User: The target is a fungal N-terminal domain-containing protein from Dothideomycetes, possibly just one domain of it. Where does this 69-residue minibinder sit?

Target: MDPLSITVSVIAILDLTTKVFGYVNSVKYASKERRQCAMEMSSTLALLTELRYHLEDSSPNTPWFESVCALDGKDGPLGQYKAALKELEMKLEPPEGFKKAAKSLTWKLNKSESDSILSRIERLKSSIHIALELDNLYAPNLNYNASLMVFDG

Starting binder: RRLRRLLFLFLKLRRRNQREFARFMDEADDDDDDDDDDDDDEEQFYMDIFEDFDNIIQRLRRRLRRARR

Backbone model:
Amino acid sequence: MDPLSITVSVIAILDLTTKVFGYVNSVKYASKERRQCAMEMSSTLALLTELRYHLEDSSPNTPWFESVCALDGKDGPLGQYKAALKELEMKLEPPEGFKKAAKSLTWKLNKSESDSILSRIERLKSSIHIALELDNLYAPNLNYNASLMVFDG
Amino acid sequence: RRLRRLLFLFLKLRRRNQREFARFMDEADDDDDDDDDDDDDEEQFYMDIFEDFDNIIQRLRRRLRRARR
């Protein structure tokens, strides 16, 4: 796997997450599953942003960099997450020809579909969290206090 | 450079969240839905999203200063 490929993949997934988050945030039919997905996506955005920074600051030949590349492997968490977001996007976008009827987006996923998407989001979050903790072990003191990747200072 | 694009994206998302929150508050007054507990959860949701994005934006601004060196 090309090291530049993982950074490009992370950037693309960041962009996709922001787009799909916009759809989820615009859903007028308030549901617990919708809020859960949006919150998990928000947390994932923060982790992806940190992962991108660590990738851009790191040398491609380090064991850490290679462990991050594995996230984009066959059936890996990045690909599963991307597929989950594509499913969400497809469910929340109106079919062509019904765009006028889609002024108010609704949560069109059942519990099983929502749980499947949430599971793939959580899997990626856990993988990124572990990757950032591993980088913290090899990085300067500055990252030690952020091992849990909390956003509250 | 590329950090500025990310910062712009999160600023746009925060502004969108603000618009959606304002729309929710305005429509919640007119809605005859009796589920007030869900309205509290929805309000808290928008607040939690604001907090998350504010944290991301602050970290991006800090890193943007380093990247310009």

Expert: Its two helices cover a mostly helical site, where the target's hydrophobic Phe21, Met39 and Leu45 lie between Arg34 and Arg35 at one end and Glu50 and Arg52 at the other. All structures and effects on binding here are predicted, not measured.

User: With the starting binder as the baseline, what does Leu6→Gln/Phe45→Tyr/Asp52→Asn do?

Expert: The prediction is essentially unchanged. Gln6 trades packing against target Leu14 and Arg52 for a hydrogen bond to Thr49. Tyr45 keeps the ring's packing and adds hydrogen bonds to target Asn25 and Arg34, while Asn52 still bonds to Ser42. The baseline stays.

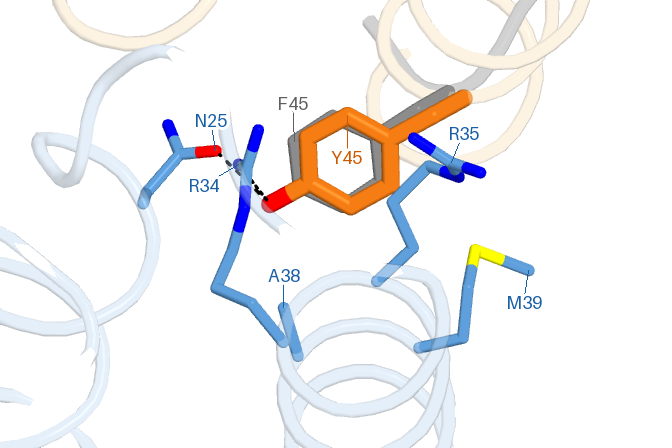
Phe45→Tyr, with the old side chain gray, the new one orange, and target residues including Asn25 and Arg34 blue. Here and below, any dashes link polar atoms that lie close in one sampled model; a bond that most other predictions lack is treated as absent in the text.

User: And Leu6→Gln/Phe45→Tyr/Ile49→Val?

Expert: This candidate comes out far behind, with no reliable placement. The first two mutations were just tolerated, so suspicion falls on valine, which may be too short to replace Ile49 against target Phe21 and Met39.

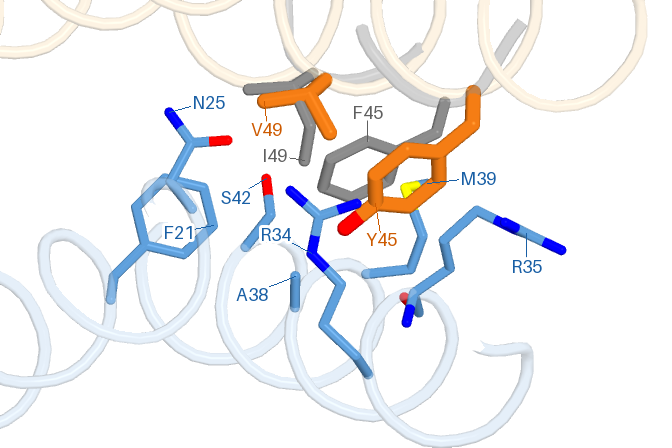
Phe45→Tyr/Ile49→Val overlaid on the baseline pose, near target Phe21 and Met39.

User: What about Leu13→Gln/Ile49→Trp/Arg59→Ser?

Expert: It is predicted to destabilize the complex. Trp49 leaves target Phe21 for Ser43, keeping Met39, and the binder shifts, perhaps to accommodate the ring. Gln13 moves from target Thr18 to Phe21, and Ser59 offers target Glu50 a hydrogen bond instead of a salt bridge.

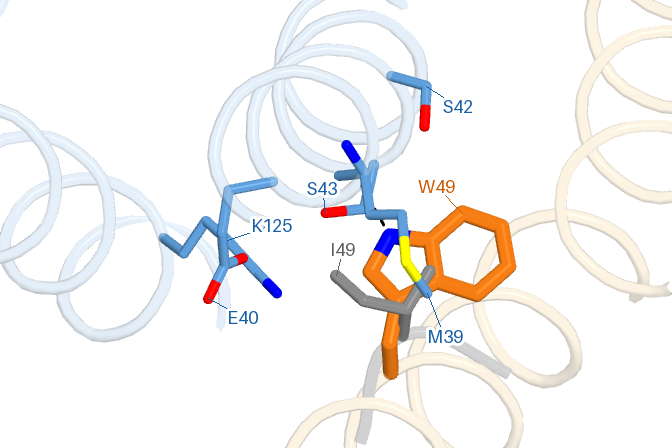
Ile49→Trp near target Met39 and Ser43, with the old binder overlaid on the new pose.

User: Arg2→His/Glu42→Gln/Phe45→Ala?

Expert: By the model, binding is far less likely, and the pose is uncertain. Plausible costs are Glu42's salt bridges to target Arg34 and Arg35, the ring that lay against those arginines, and Arg2's packing with target Arg52.

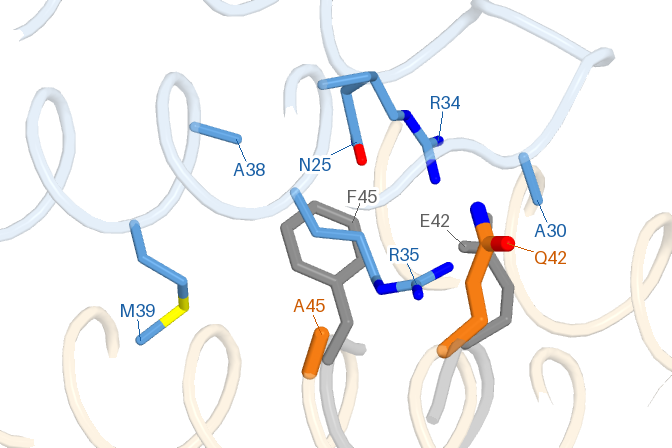
Glu42→Gln/Phe45→Ala overlaid on the baseline pose, near target Arg34 and Arg35.

User: How does Leu6→Gln/Phe45→Tyr/Ile56→Thr fare?

Expert: It finishes about level and is not kept. Gln6 hydrogen-bonds to target Thr49 and Arg52, and Tyr45 to Asn25 and Arg34. The smaller Thr56 gives up most of isoleucine's packing against target Leu45 and Ala46, so gains and losses may cancel.

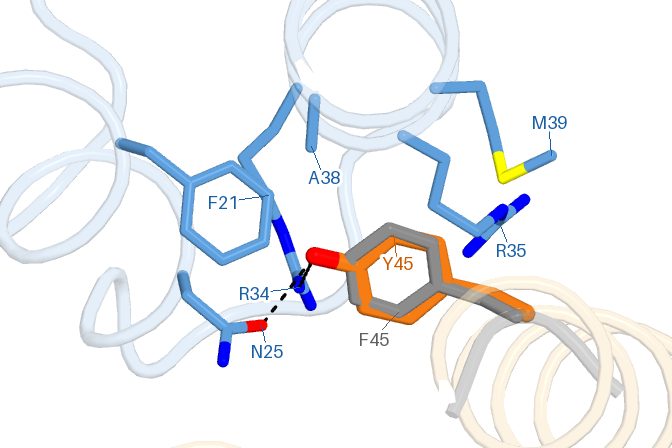
Phe45→Tyr among target Asn25, Arg34 and Met39.

User: And Arg16→Asn/Glu27→Asp/Ile56→Thr?

Expert: The prediction hardly moves, so the baseline holds. Asn16 loses arginine's hydrogen bonds to target Gly22 and Ser26, suggesting these are dispensable here. Asp27 preserves the salt bridge to target Lys28, and Thr56 only grazes Ala46.

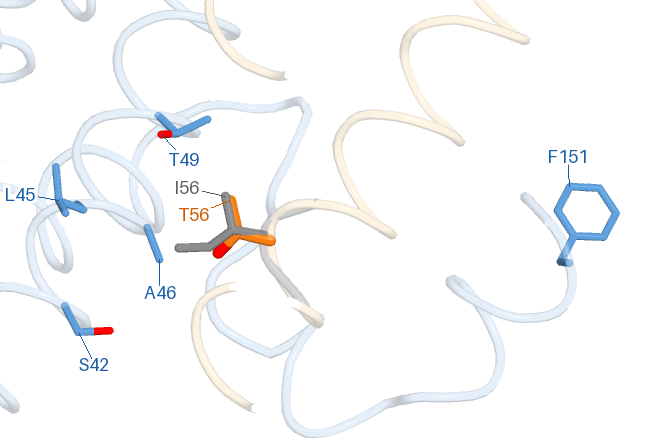
Ile56→Thr beside target Leu45 and Ala46.

User: What happens with Arg1→Ser/Leu6→Gln/Asp41→Glu?

Expert: It comes out far ahead in the prediction and becomes the baseline. Gln6 swaps hydrophobic packing for hydrogen bonds to target Thr49 and Arg52, Glu41 maintains the salt bridge to Arg35, and binder Arg2 gains one to target Glu56. Position 1 has no lasting contact either way. Gln6 has appeared before without benefit, so no single mutation earns the credit.

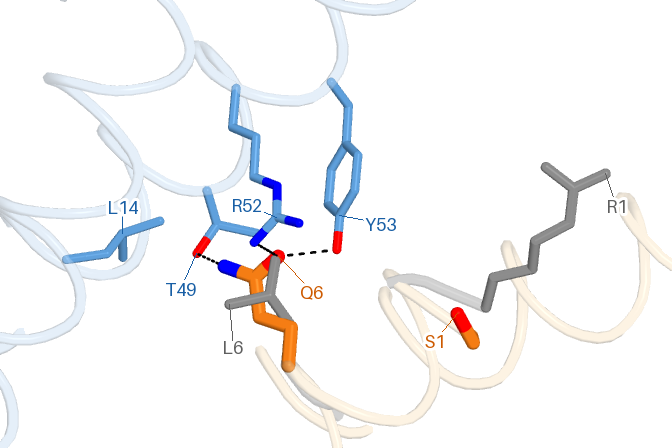
Arg1→Ser/Leu6→Gln with target Thr49 and Arg52.

User: From there, Arg23→Leu/Phe24→Thr/Asp39→Phe?

Expert: This one falls behind in the prediction. These positions hardly touch the target before or after, so their contacts don't explain it. Elsewhere, binder Arg2 and Arg63 lose their salt bridges to target Glu56 and Glu50, though Arg63 picks up Asp57.

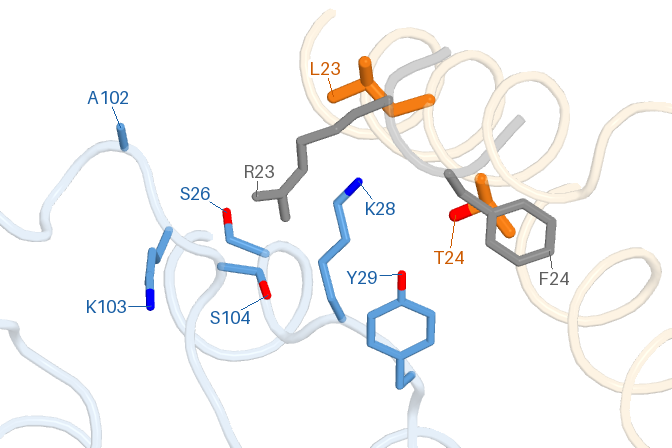
Arg23→Leu/Phe24→Thr near target Lys28 and Ala102.

User: Arg2→Gly/Leu13→Asn/Arg59→Lys?

Expert: Strong destabilization is predicted, with no dependable pose. Glycine cannot replace Arg2's salt bridges to target Glu56 and Asp57, and asparagine may suit Thr18 less than leucine does. Lys59 at least retains the charge that paired with target Glu50.

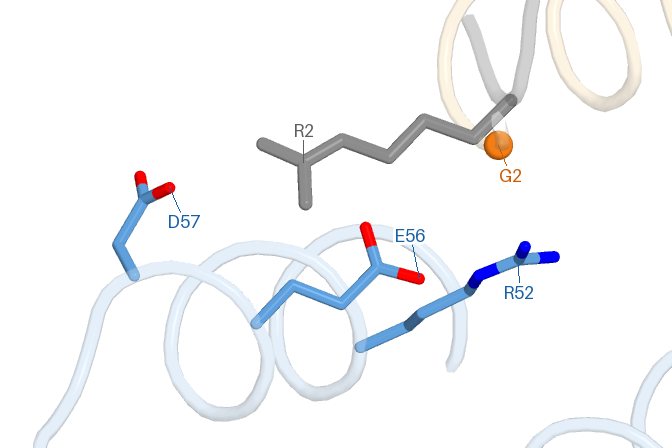
Arg2→Gly near target Glu56 and Asp57.

User: What about Ala22→Asp/Phe45→Tyr/Ile56→Thr?

Expert: It is predicted to stabilize the complex and is the new baseline. Tyr45 still lies against target Arg34, Arg35, Ala38 and Met39, and its hydroxyl reaches Asn25. Asp22 makes no lasting contact, and Thr56 only brushes the target. Binder Leu13 gains packing with target Phe21, and Arg23 a hydrogen bond to Ser104. Tyr45 and Thr56 brought no gain together earlier, so context or Asp22 may matter.

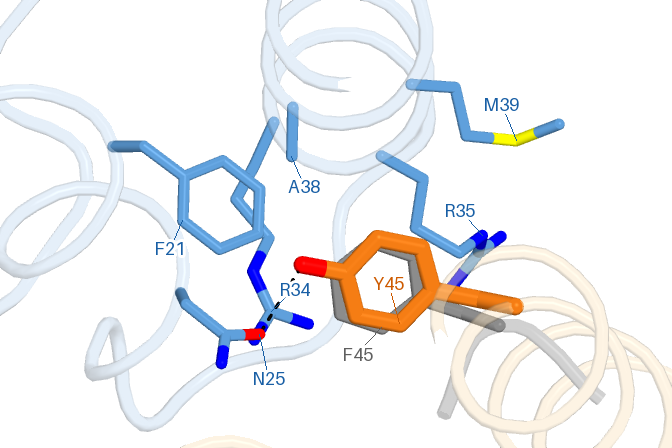
Phe45→Tyr with target Asn25, Arg35 and Ala38.

User: And Glu20→Gln/Phe50→Leu/Asp52→Asn?

Expert: The model makes it less likely to bind. Gln20 hydrogen-bonds to target Asn25 instead of Ser26 and loses glutamate's packing. Position 50 stays off the interface and Asn52 keeps target Ser42, so Gln20 is a plausible but unproven cause.

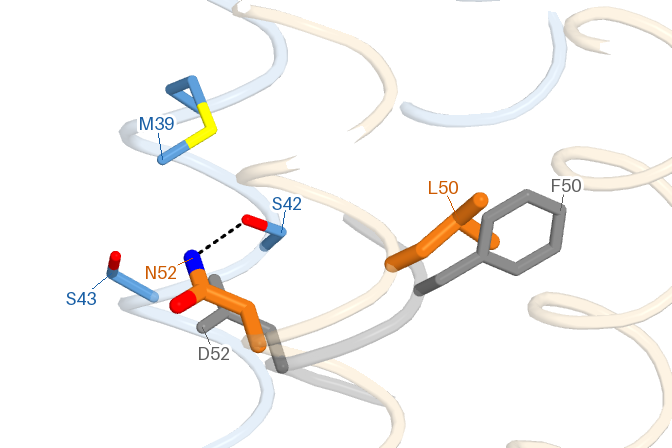
Phe50→Leu/Asp52→Asn with target Met39 and Ser42.

User: Glu20→Gln/Ile49→Val/Arg59→Leu?

Expert: It lands far behind in the prediction. Val49 scarcely reaches target Phe21 and Met39, Leu59 forfeits the salt bridge to Glu50, and Gln20 loses the hydrogen bond to Ser26. Each loss could contribute.

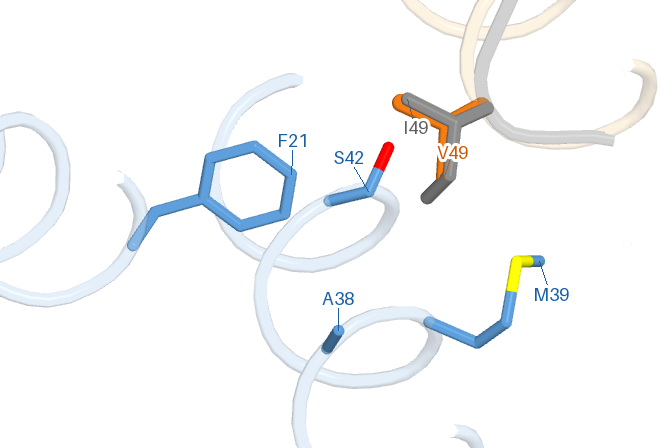
Ile49→Val facing target Phe21 and Met39.

User: How about Phe10→Leu/Arg16→Asp/Arg63→Lys?

Expert: Modelled binding becomes much less likely, and no clear pose emerges. Phe10 covered target Leu45 and Thr49, Arg16 bonded to Gly22 and Ser26, and Arg63 engaged Glu50 and Tyr53. Smaller side chains may not reach these partners.

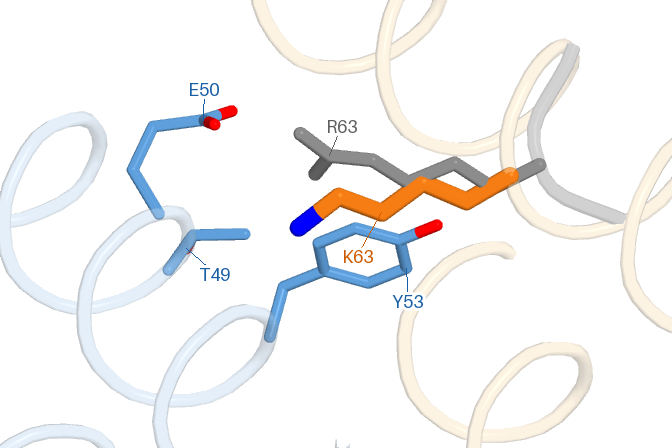
Arg63→Lys overlaid on the baseline pose, near target Glu50 and Tyr53.

User: And Glu42→Phe/Phe53→Trp/Leu60→Phe?

Expert: These are predicted to destabilize the complex greatly, leaving its arrangement unresolved. Phe42 cannot form salt bridges with target Arg34 and Arg35, and the bulkier residues at 53 and 60 may crowd target Phe21 and Thr49.

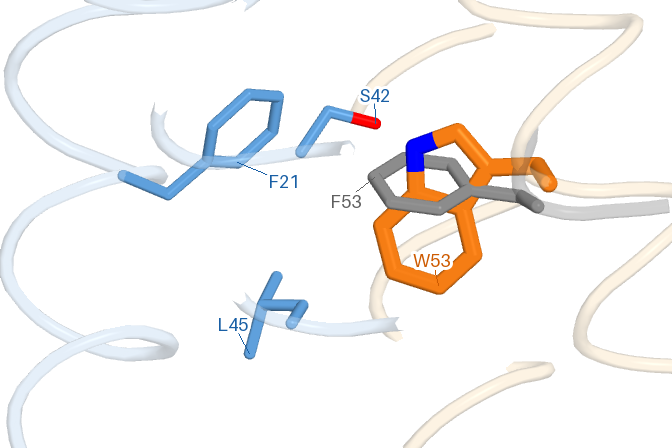
Phe53→Trp overlaid on the baseline pose, near target Phe21 and Leu45.

User: Glu41→Tyr/Tyr45→Gln/Tyr46→Asn?

Expert: The prediction puts it far behind, without a trustworthy pose. Binder Tyr46 made only glancing contact, so the likelier costs are Glu41's charge beside target Arg35 and Tyr45's broad ring packing.

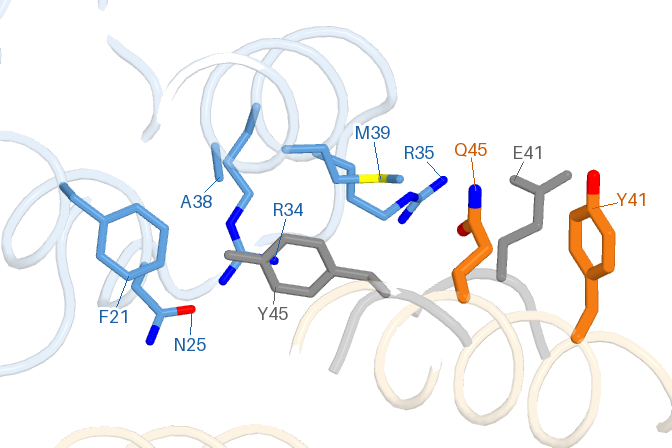
Glu41→Tyr/Tyr45→Gln overlaid on the baseline pose, near target Arg34 and Arg35.

User: What does Leu13→Phe/Ile49→Leu/Arg66→Glu do?

Expert: It is far less likely to bind, by the model, which cannot place it reliably. Binder Leu13 and Ile49 both rested against target Phe21, while Arg66 had no regular partner. The replacements at 13 and 49 remain hydrophobic, suggesting that shape matters too.

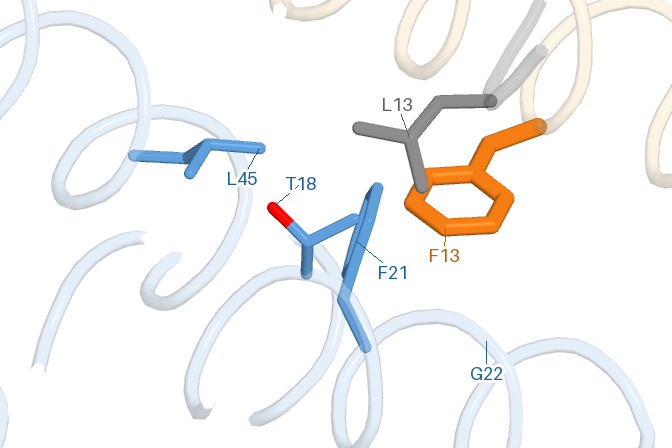
Leu13→Phe near target Thr18 and Phe21.

User: Glu41→Phe/Asp52→Glu/Phe53→Tyr?

Expert: A large destabilization is predicted, and the pose is unclear. Phe41 removes a charge paired with target Arg35, Glu52 lengthens the partner of Ser42, and Tyr53 may push a hydroxyl against hydrophobic Phe21.

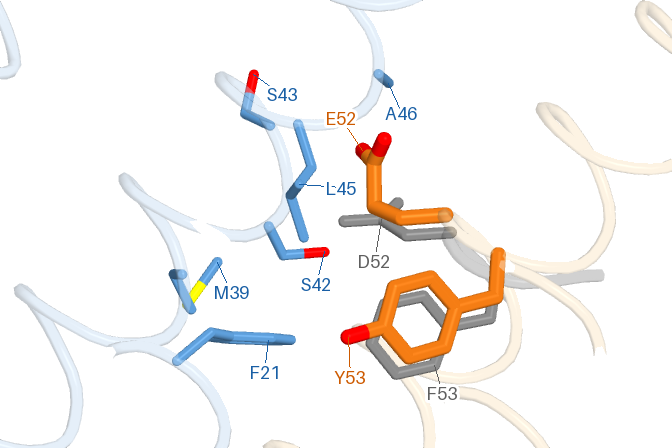
Asp52→Glu/Phe53→Tyr near target Phe21 and Ser42.

User: And Arg23→Lys/Glu42→Asp/Tyr45→Glu?

Expert: This candidate trails far behind in the prediction. The binder shifts, Lys23 loses target Ser104, and the shorter Asp42 keeps Arg35 but loses Arg34. Of the ring's partners, Glu45 retains only target Met39, and it sits near target Glu40, which probably repels it.

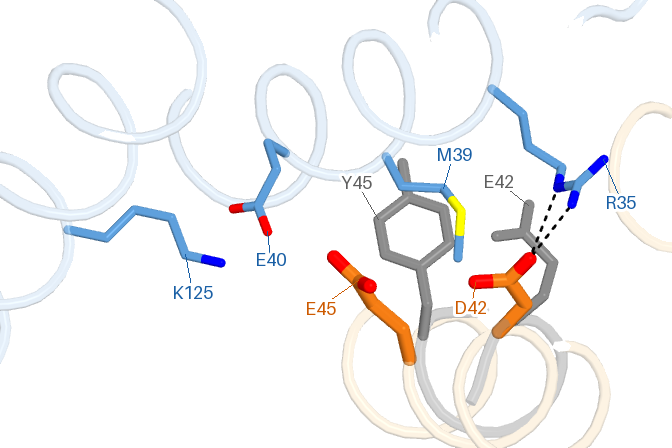
Glu42→Asp/Tyr45→Glu near target Arg35 and Glu40, with the old binder overlaid on the new pose.

User: Gln6→Glu/Thr56→Ala/Arg63→Lys?

Expert: The model rates binding far less likely and finds no convincing pose. Glu6 loses the amide that bonded to target Thr49 and Arg52, and lysine may not reproduce Arg63's contacts with Glu50 and Tyr53. Thr56 had little contact to lose.

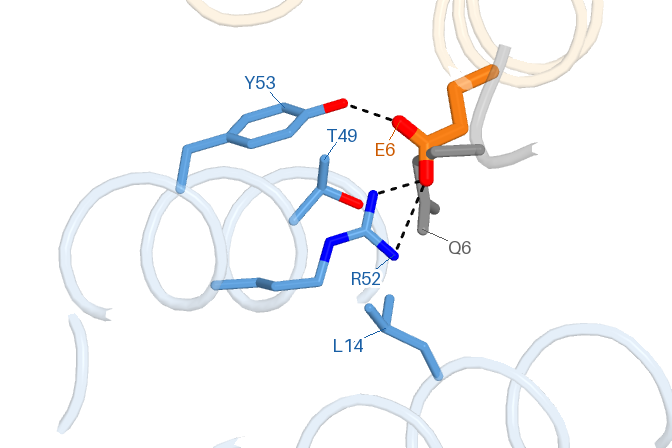
Gln6→Glu near target Thr49 and Arg52.

User: Which design is best overall?

Expert: The baseline carrying Arg1→Ser/Leu6→Gln/Ala22→Asp/Asp41→Glu/Phe45→Tyr/Ile56→Thr. It comes out far ahead of the start, with a confidently predicted interface.

Final binder: SRLRRQLFLFLKLRRRNQREFDRFMDEADDDDDDDDDDDDEEEQYYMDIFEDFDNTIQRLRRRLRRARR

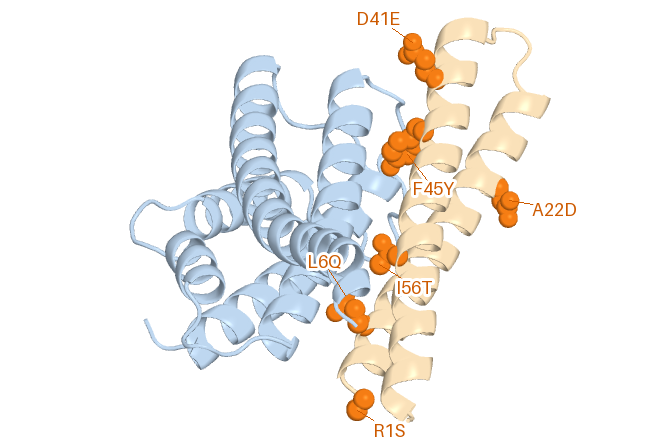
The final complex, with the target pale blue, the binder pale orange and the mutated side chains as orange spheres.

User: So what does this target want from a binder?

Expert: The predictions favor a closely fitted hydrophobic center: binder Leu13, Ile49 and Phe53 against target Phe21, with Phe10 on Leu45. At one end, they favor acidic residues at binder 41 and 42 and an aromatic ring at 45, facing target Arg34 and Arg35. At the other, the best design offers Arg59 and Arg63 to target Glu50, and Gln6 to Thr49 and Arg52.

Because the mutations came in groups, individual preferences are inferences. Still, the predictions argue against reshaping binder Ile49 or its hydrophobic companions, removing the ring at 45, shortening or neutralizing Glu42, and replacing the arginines that face target Glu50, even with lysine.